# Fitting a minibinder to a helix and its loop

How does a protein grip a surface where small nonpolar side chains sit among serines and charges? It must cover the nonpolar patches while giving any polar group it buries a partner in place of water. That is the problem posed by a helix and adjoining loop of our target, a LysR-family regulatory helix-turn-helix protein from Alphaproteobacteria.

Target sequence: MLVRHLSYFVALAREQHFARAANACAISQPTLSAAIARLESDLSTPLVRRGRRFEGLTPEGERLLEWARGVVADYERLCGDLQGMRGRV

Starting minibinder, 91 residues: GHPLDAEQREDLATLEEIRARARRPAFAARIDDLIEALRTGRLPEEVKRRFNAFLDELGDDAIAEEFFKSSDGEDFWKVHEIYLRIRRRNQ

This is the structural model for those sequences.
């Protein structure tokens, strides 16, 4: 399970639309969709309701979203901290 | 004999319908794996490994765009949903 896939999932939940989420992540919609499918496979559970379009999160998806927001925020904070250390050298 | 409930029979029928129109060999092979899993009531680790490998290939932008542009790409989401149901039953 990759932090990148969690960030795509968070973006999808925020945008409520596959194409908008993909644009927000600067990736193609097929790549976003494949990353969500891989995350679902890693966790052995559906996270997203879909037909031809985004139809909401499953209850499992809502539970993951709560955790995933924290993980992505912590990861971004760490990356910023490390970049600040490079700037001090 | 492995008996199937109504949901499993519907999933099997859906997989067989999609299998009949599947064009890409790798996708068709994943469908065959799932048909066998429903018929036997078993989901070997190798089947899960092959499905993950297929999903990993779709992490490449060029491969994903080509696949999801095709009719197989439209059917993929139903196949994936059925796969997750099989996974949950075999936990």
């Amino acid at each position: 399970m990759l932090v990148r896939h969690l960030s795509y999932f968070v973006a999808l939940a925020r945008e409520q639309h596959f194409a908008r989420a993909a644009n927000a992540c600067a990736i193609s919609q097929p790549t976003l969709s494949a990353a969500i499918a891989r995350l679902e496979s890693d966790l052995s559970t559906p996270l997203v309701r879909r037909g031809r379009r985004f139809e909401g999160l499953t209850p499992e998806g809502e539970r993951l979203l709560e955790w995933a927001r924290g993980v992505v925020a912590d990861y971004e904070r760490l990356c910023g901290d490390l970049q600040g250390m490079r700037g001090r050298v | 004999g492995h008996p199937l409930d109504a949901e499993q029979r519907e999933d099997l029928a859906t997989l067989e319908e999609i299998r009949a129109r599947a064009r890409r060999p790798a996708f068709a092979a994943r469908i065959d794996d799932l048909i066998e899993a429903l018929r036997t009531g078993r989901l070997p680790e190798e089947v899960k490994r092959r499905f993950n490998a297929f999903l990993d290939e779709l992490g490449d932008d060029a491969i994903a765009e080509e696949f999801f542009k095709s009719s197989d790409g439209e059917d993929f989401w139903k196949v994936h949903e059925i796969y997750l149901r099989i996974r949950r039953r075999n936990q």

Every structure and binding outcome here is a computed prediction, with no measurement behind it. Each trial mutates the best design so far, and mutations carry forward only where stated. Target residues are labelled as such; all others belong to the binder.

## The two ends of the target helix and the face between

Q: L84, on binder helix 5, rests against target E40 and P46. What does L84->R do?

A: It is predicted to destabilize the complex greatly. No reliable binding arrangement emerges, so we can only infer that a long, charged side chain suits this spot poorly.

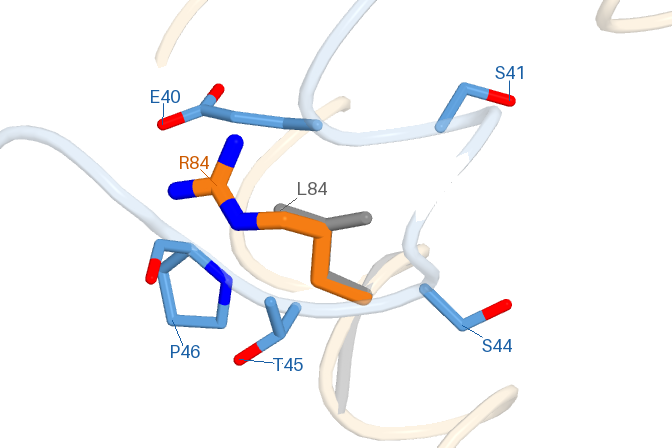
L84->R laid onto the earlier design's pose near target E40, S41, S44, T45 and P46, with the old side chain gray, the new orange and target residues blue. Dashes in these pictures mark polar contacts in a single prediction; the text follows the consensus of the predictions, so the two can differ.

Q: G59 grazes target T31 and A34, while D61 hydrogen-bonds to target S28 and T31. What follows from G59->A with D61->P?

A: The design is a better predicted binder, and both mutations carry forward. A59 has no lasting contact and P61 only brushes target T31, but F68 gains target S33 and A34, and L84 gains target T45. Either mutation may stiffen the junction of helices 3 and 4.

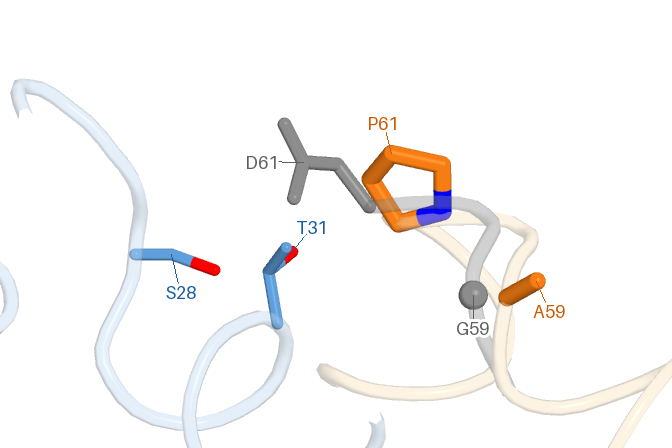
D61->P and G59->A, with target S28 and T31.

Q: L55 lies against target A37 and R38, and R88 hydrogen-bonds to target T45. How do L55->I and R88->Y fare?

A: They give a much poorer predicted binder. I55 keeps the same partners, while Y88 makes no steady contact. The lost hydrogen bond could be responsible, as could isoleucine's branching near the helical backbone.

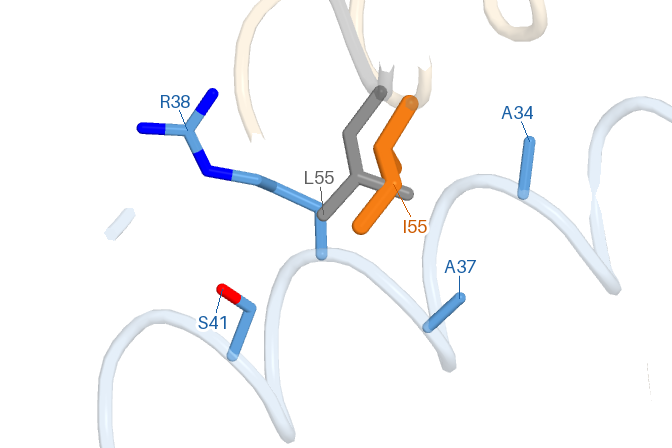
L55->I, with target A34, A37, R38 and S41.

Q: A64 sits against target P30, and R87 hydrogen-bonds to target S41 and S44. What happens with A64->G and R87->A?

A: The pair is predicted to stabilize the complex greatly and is kept. Both smaller residues touch the target only lightly, and F68 and F76 lose some packing. However, Y83 now hydrogen-bonds to target S41, and the A59 backbone to target T31. Removing bulk may let the binder settle differently.

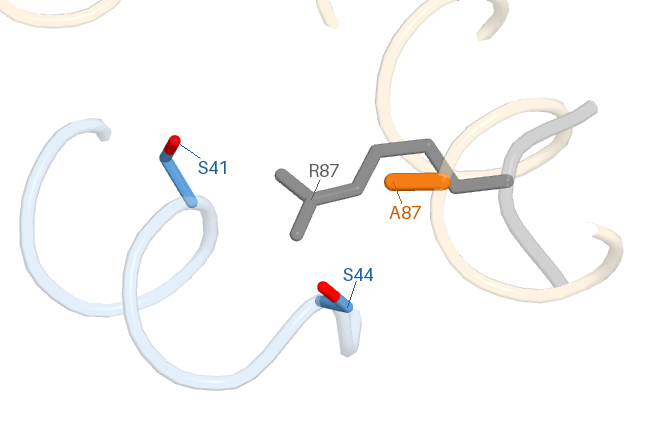
R87->A, with target S41 and S44.

## Around target A37, R38 and S41

Q: N52 leans on target R38 and hydrogen-bonds to target S41, while A87 brushes target S44. What about N52->Y with A87->G?

A: This is a poorer predicted binder. Y52 reaches target D42 with hydrogen bonds, but G87 loses contact and Y83 leaves target S41. The new ring may displace Y83, or glycine may loosen helix 5.

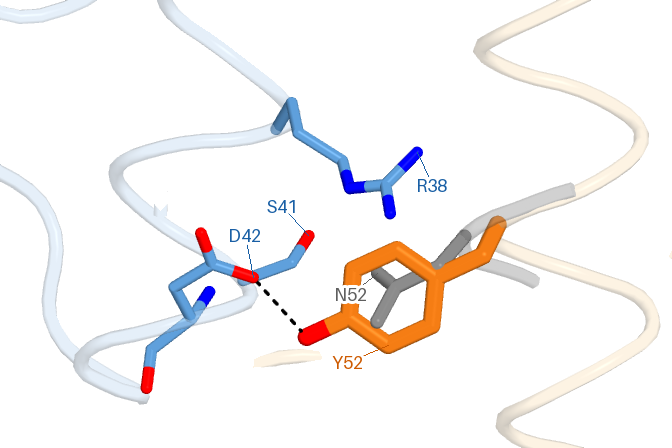
N52->Y, with target R38, S41 and D42.

Q: F68 covers target P30, and A87 lightly meets target S44. What comes of F68->L and A87->L?

A: Together they are predicted to destabilize the complex strongly. Each leucine contacts its predecessor's partner, yet Y83 loses target S41 and L84 loses target S44. Bulk at 87 may push neighbors away, although losing an aromatic ring against proline could also matter.

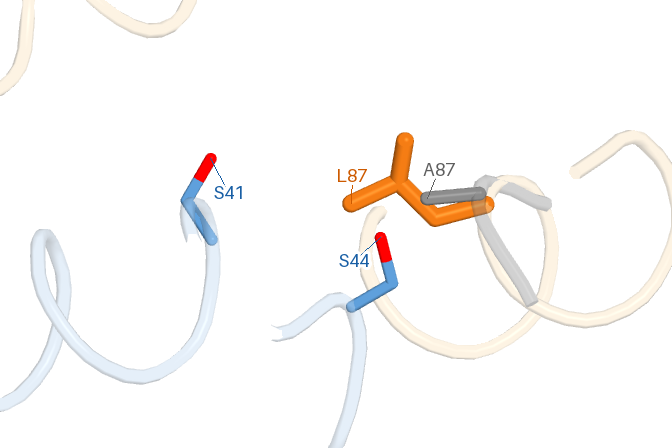
A87->L, with target S41 and S44.

Q: N52 engages target R38 and S41, whereas I86 has no regular target partner. How do N52->L and I86->A compare?

A: The variant is a much poorer predicted binder. L52 still meets target R38, and A86 stays clear of the target. Leucine cannot supply asparagine's hydrogen bond to target S41, and Y83 loses its own. Although H80 picks one up, this disrupted network is a plausible cause.

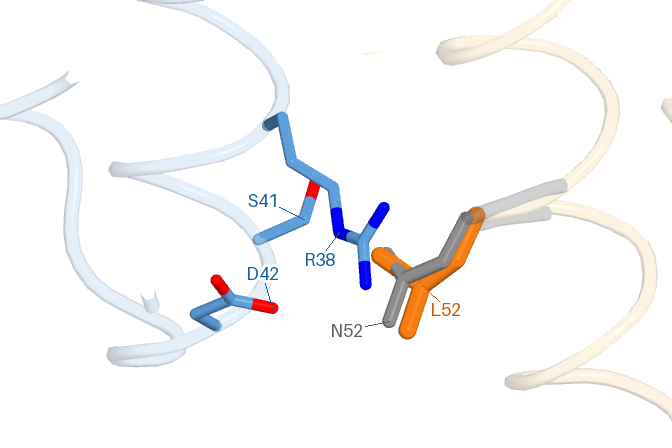
N52->L, with target R38, S41 and D42.

Q: L55 covers target A37 and R38. What does L55->Q do alone?

A: A large destabilization is predicted. Q55 hydrogen-bonds to target S41 and the backbone of target A37, while N52, A59 and Y83 lose their hydrogen bonds to the target. Considering isoleucine too, the site seems to prefer leucine's particular nonpolar shape.

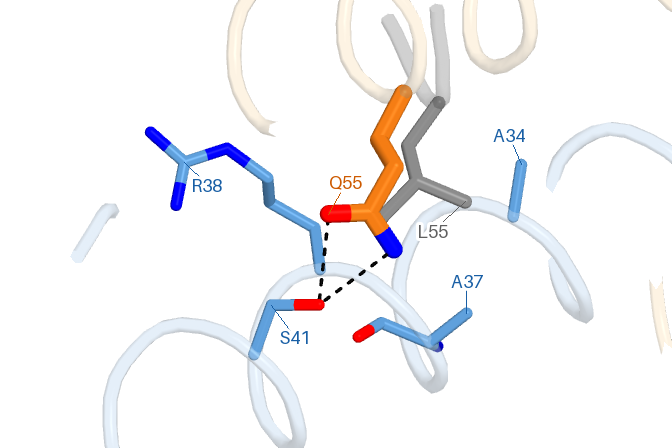
L55->Q, with target A34, A37, R38 and S41.

Q: F68 contacts target P30, while H80 rests on target A37 and hydrogen-bonds to target E40. Where do F68->Y and H80->N lead?

A: They lead to a poorer predicted binder. Y68 adds target S33, but N80 scarcely reaches either old partner, and W77 slips off target A37. Asparagine may be too short, though the effect of Y68 cannot be separated.

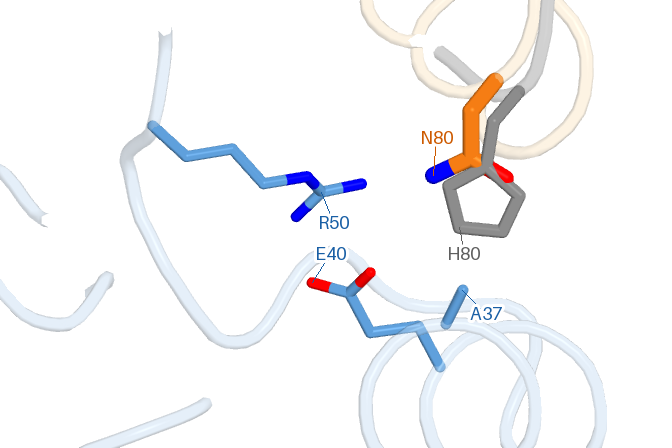
H80->N, with target A37, E40 and R50.

Q: F51, on helix 3, has no persistent target contact. What happens when F51->Y adds a hydroxyl?

A: The mutation is predicted to stabilize the complex and joins the best design so far. Y51 just reaches target S41, and L84 picks up target T45. A hydroxyl may suit this polar edge, but such modest contacts do not fully explain the gain.

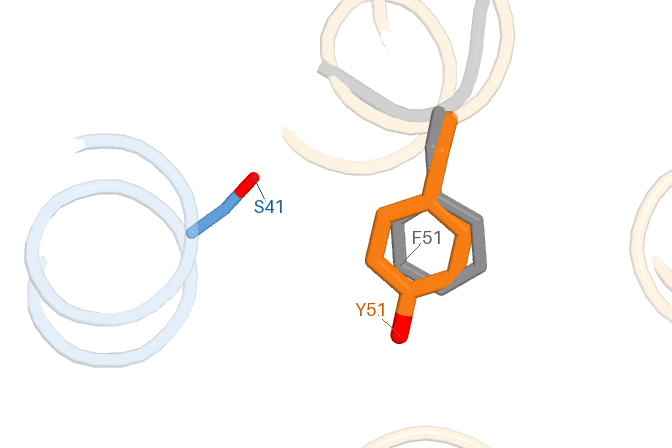
F51->Y, with target S41.

## The edges near target T31 and R50

Q: The A59 backbone hydrogen-bonds to target T31, and L84 nestles among target E40, S44, T45 and P46. What do A59->R and L84->S do?

A: They produce a much poorer predicted binder. R59 keeps the backbone bond and adds target A34 and A35, but approaches the positive charge of target R38. S84 retains only target P46. Charge repulsion and lost packing are both plausible costs.

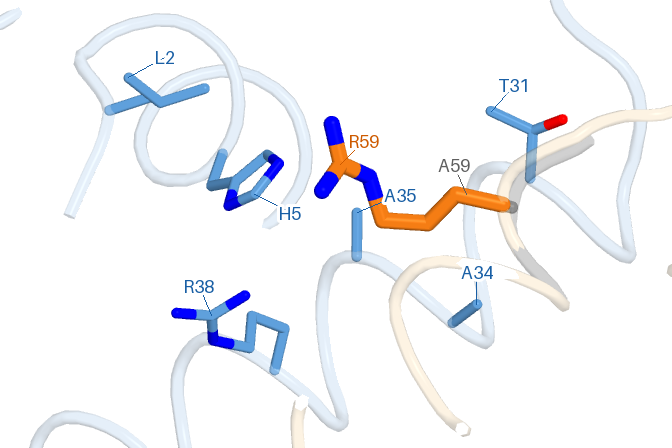
A59->R, with target L2, H5, T31, A34, A35 and R38.

Q: E81, on helix 5, has no steady partner on the target. What is the effect of E81->H?

A: Predicted binding is about the same. H81 also stays out of contact, which probably explains the tolerance.

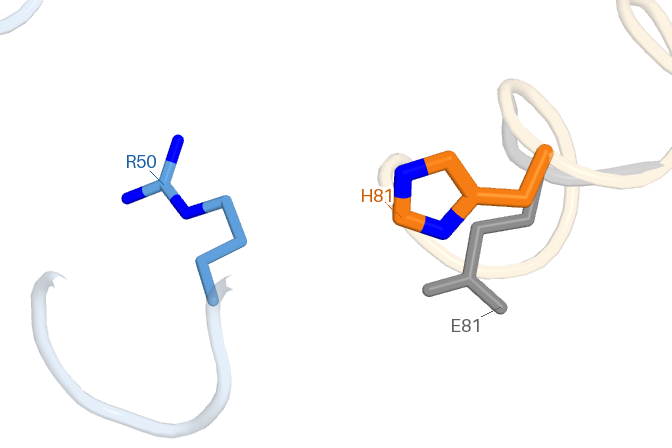
E81->H, with target R50.

Q: A59 holds target T31 through its backbone. How does A59->D fare?

A: It is predicted to destabilize the complex. The backbone bond survives and D59 gains a salt bridge to target R4, so the contacts do not explain the result. Aspartate's weak helix preference, or the cost of shedding water, may outweigh the charge pairing.

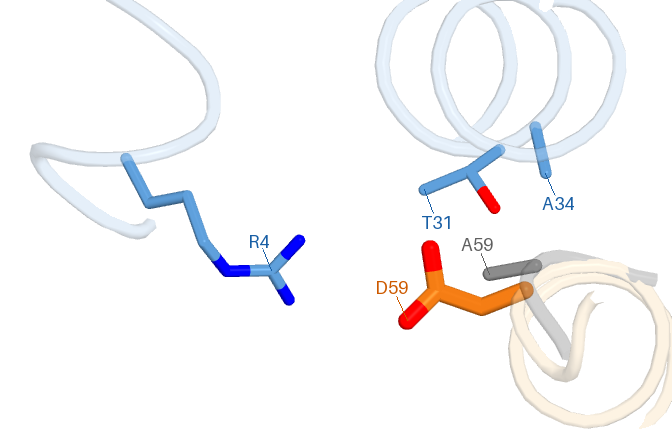
A59->D, with target R4, T31 and A34.

Q: With A59 bonded to target T31 and E81 out of contact, what follows from A59->Q and E81->W?

A: Predicted stability is essentially unchanged. Q59 keeps the backbone bond, hydrogen-bonds to target H5 and meets target A34 and A35, while W81 reaches target P46. These peripheral contacts may only repay the cost of holding larger side chains still.

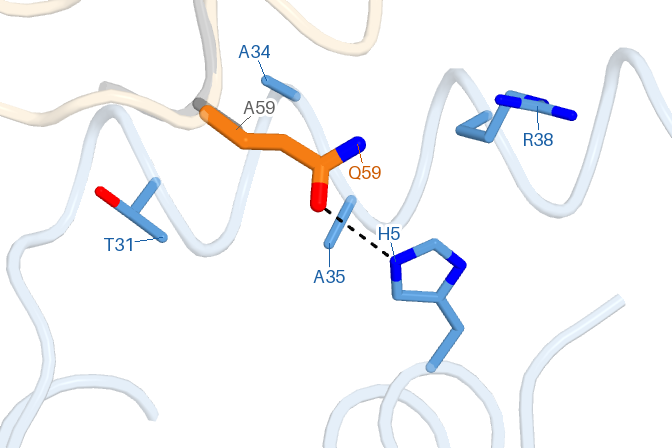
A59->Q, with target H5, T31, A34, A35 and R38.

## Helix 5 against target E40 and the adjoining loop

Q: H80 contacts target A37 and E40, and Q91, at the binder's tail, touches target S44. What about H80->Y with Q91->K?

A: The result is a much poorer predicted binder. Both positions keep their partners, and Y80 adds a hydrogen bond to the backbone of target A37. The contacts offer no clear cause, though tyrosine may be too large here.

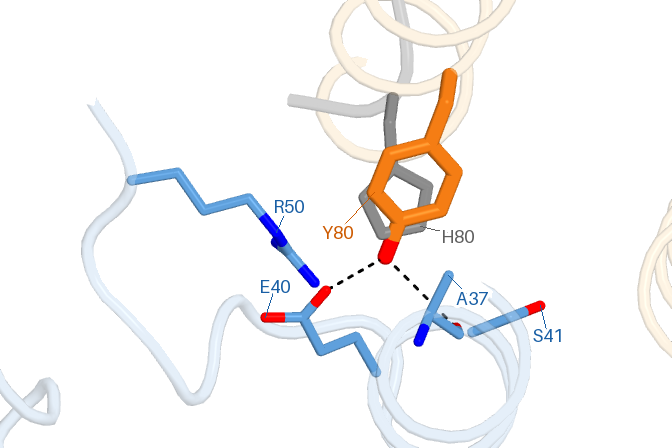
H80->Y, with target A37, E40, S41 and R50.

Q: W77 spans target S33, A37 and R50, and A87 now sits against target S44. What comes of W77->E and A87->S?

A: Predicted binding holds roughly level. E77 retains only target R50, S87 hydrogen-bonds to target S44, and F76 moves onto target A37. The large ring may be dispensable, or the new contacts may offset its loss.

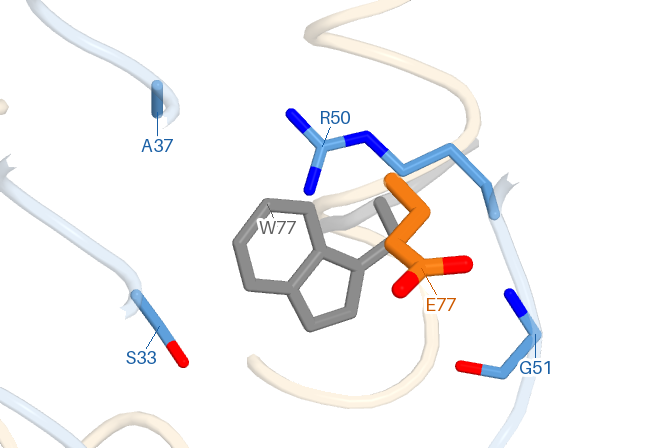
W77->E, with target S33, A37, R50 and G51.

Q: H80 meets target A37 and E40, while L84 fits between target E40 and the loop. How do H80->Q and L84->R fare?

A: They are predicted to destabilize the complex severely. The binder shifts, and Q80 only skims target A37. R84 forms a salt bridge with target E40 but lies near the positive target R50. Since L84->R alone also fares poorly, arginine is a likely contributor.

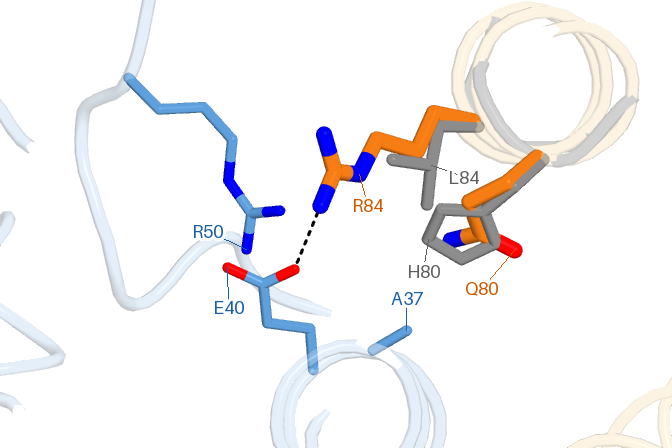
L84->R and H80->Q, with the old binder laid onto the new pose beside target A37, E40 and R50.

Q: P61 grazes target S28 and T31, and L84 contacts target E40, S44, T45 and P46. What do P61->V and L84->F do?

A: A much poorer predicted binder results. V61 keeps the same light contacts, while F84 keeps leucine's partners and adds target S41. Lost contacts cannot explain this; the ring may fit awkwardly, or valine may start helix 4 less well.

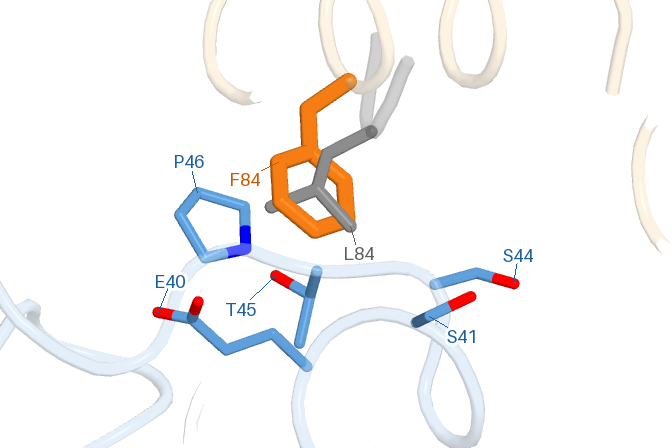
L84->F, with target E40, S41, S44, T45 and P46.

Q: L84 lies against target E40 and the loop, where A87 touches target S44. What happens when L84->F accompanies A87->S?

A: This pair is predicted to destabilize the complex greatly. F84 keeps leucine's partners, and S87 only brushes target S44. Serine is tolerated alongside W77->E, whereas both F84 designs fare poorly, so suspicion falls on the ring's shape, although no trial isolates it.

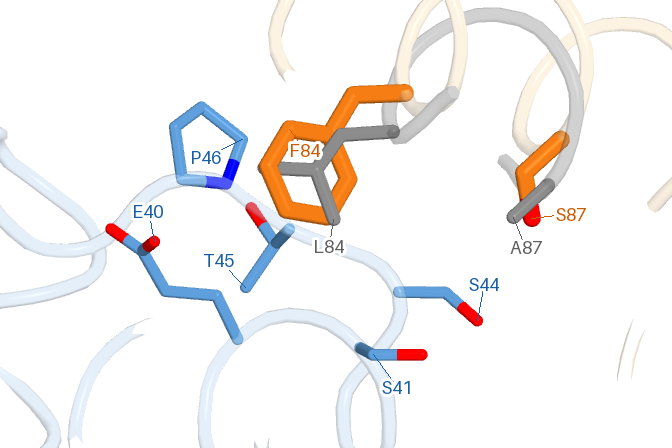
L84->F and A87->S, with target E40, S41, S44, T45 and P46.

## The whole interface

The best design overall carries F51->Y, G59->A, D61->P, A64->G and R87->A, and is a much better predicted binder than the start.

Final sequence: GHPLDAEQREDLATLEEIRARARRPAFAARIDDLIEALRTGRLPEEVKRRYNAFLDELADPAIGEEFFKSSDGEDFWKVHEIYLRIARRNQ

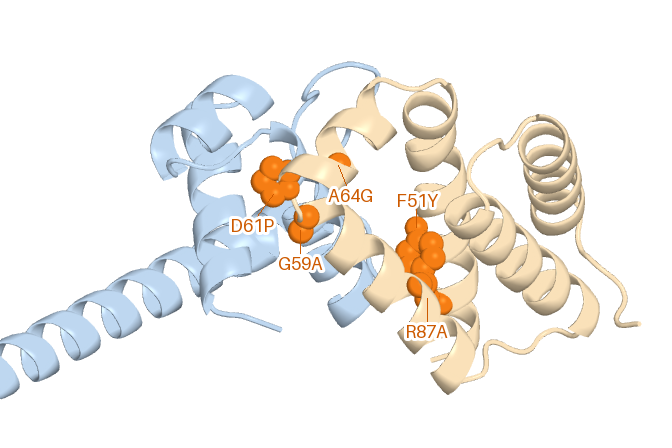
The final complex, with the target pale blue, the binder pale orange and side chains that differ from the start as orange spheres.

So what does this target want? The predictions favor leucine at 55, against target A37 and R38, and at 84, between target E40 and the loop. Around these they favor well-placed polar groups: N52 and Y83 bonding to target S41, Y51 nearby, and H80 bonding to target E40. Support for N52 and H80 comes from paired mutations, and Y83 is never varied. F68 covers target P30, and the untested D56 forms a salt bridge with target R38.

The predictions also favor alanine or perhaps serine at 87, and the combination of A59, P61 and G64 near the start of the target helix. Position 81, and possibly 77, allows more freedom. They disfavor charge or aromatic bulk at 84, glutamine at 55, aspartate at 59, and new contacts that come at the expense of the network around target S41.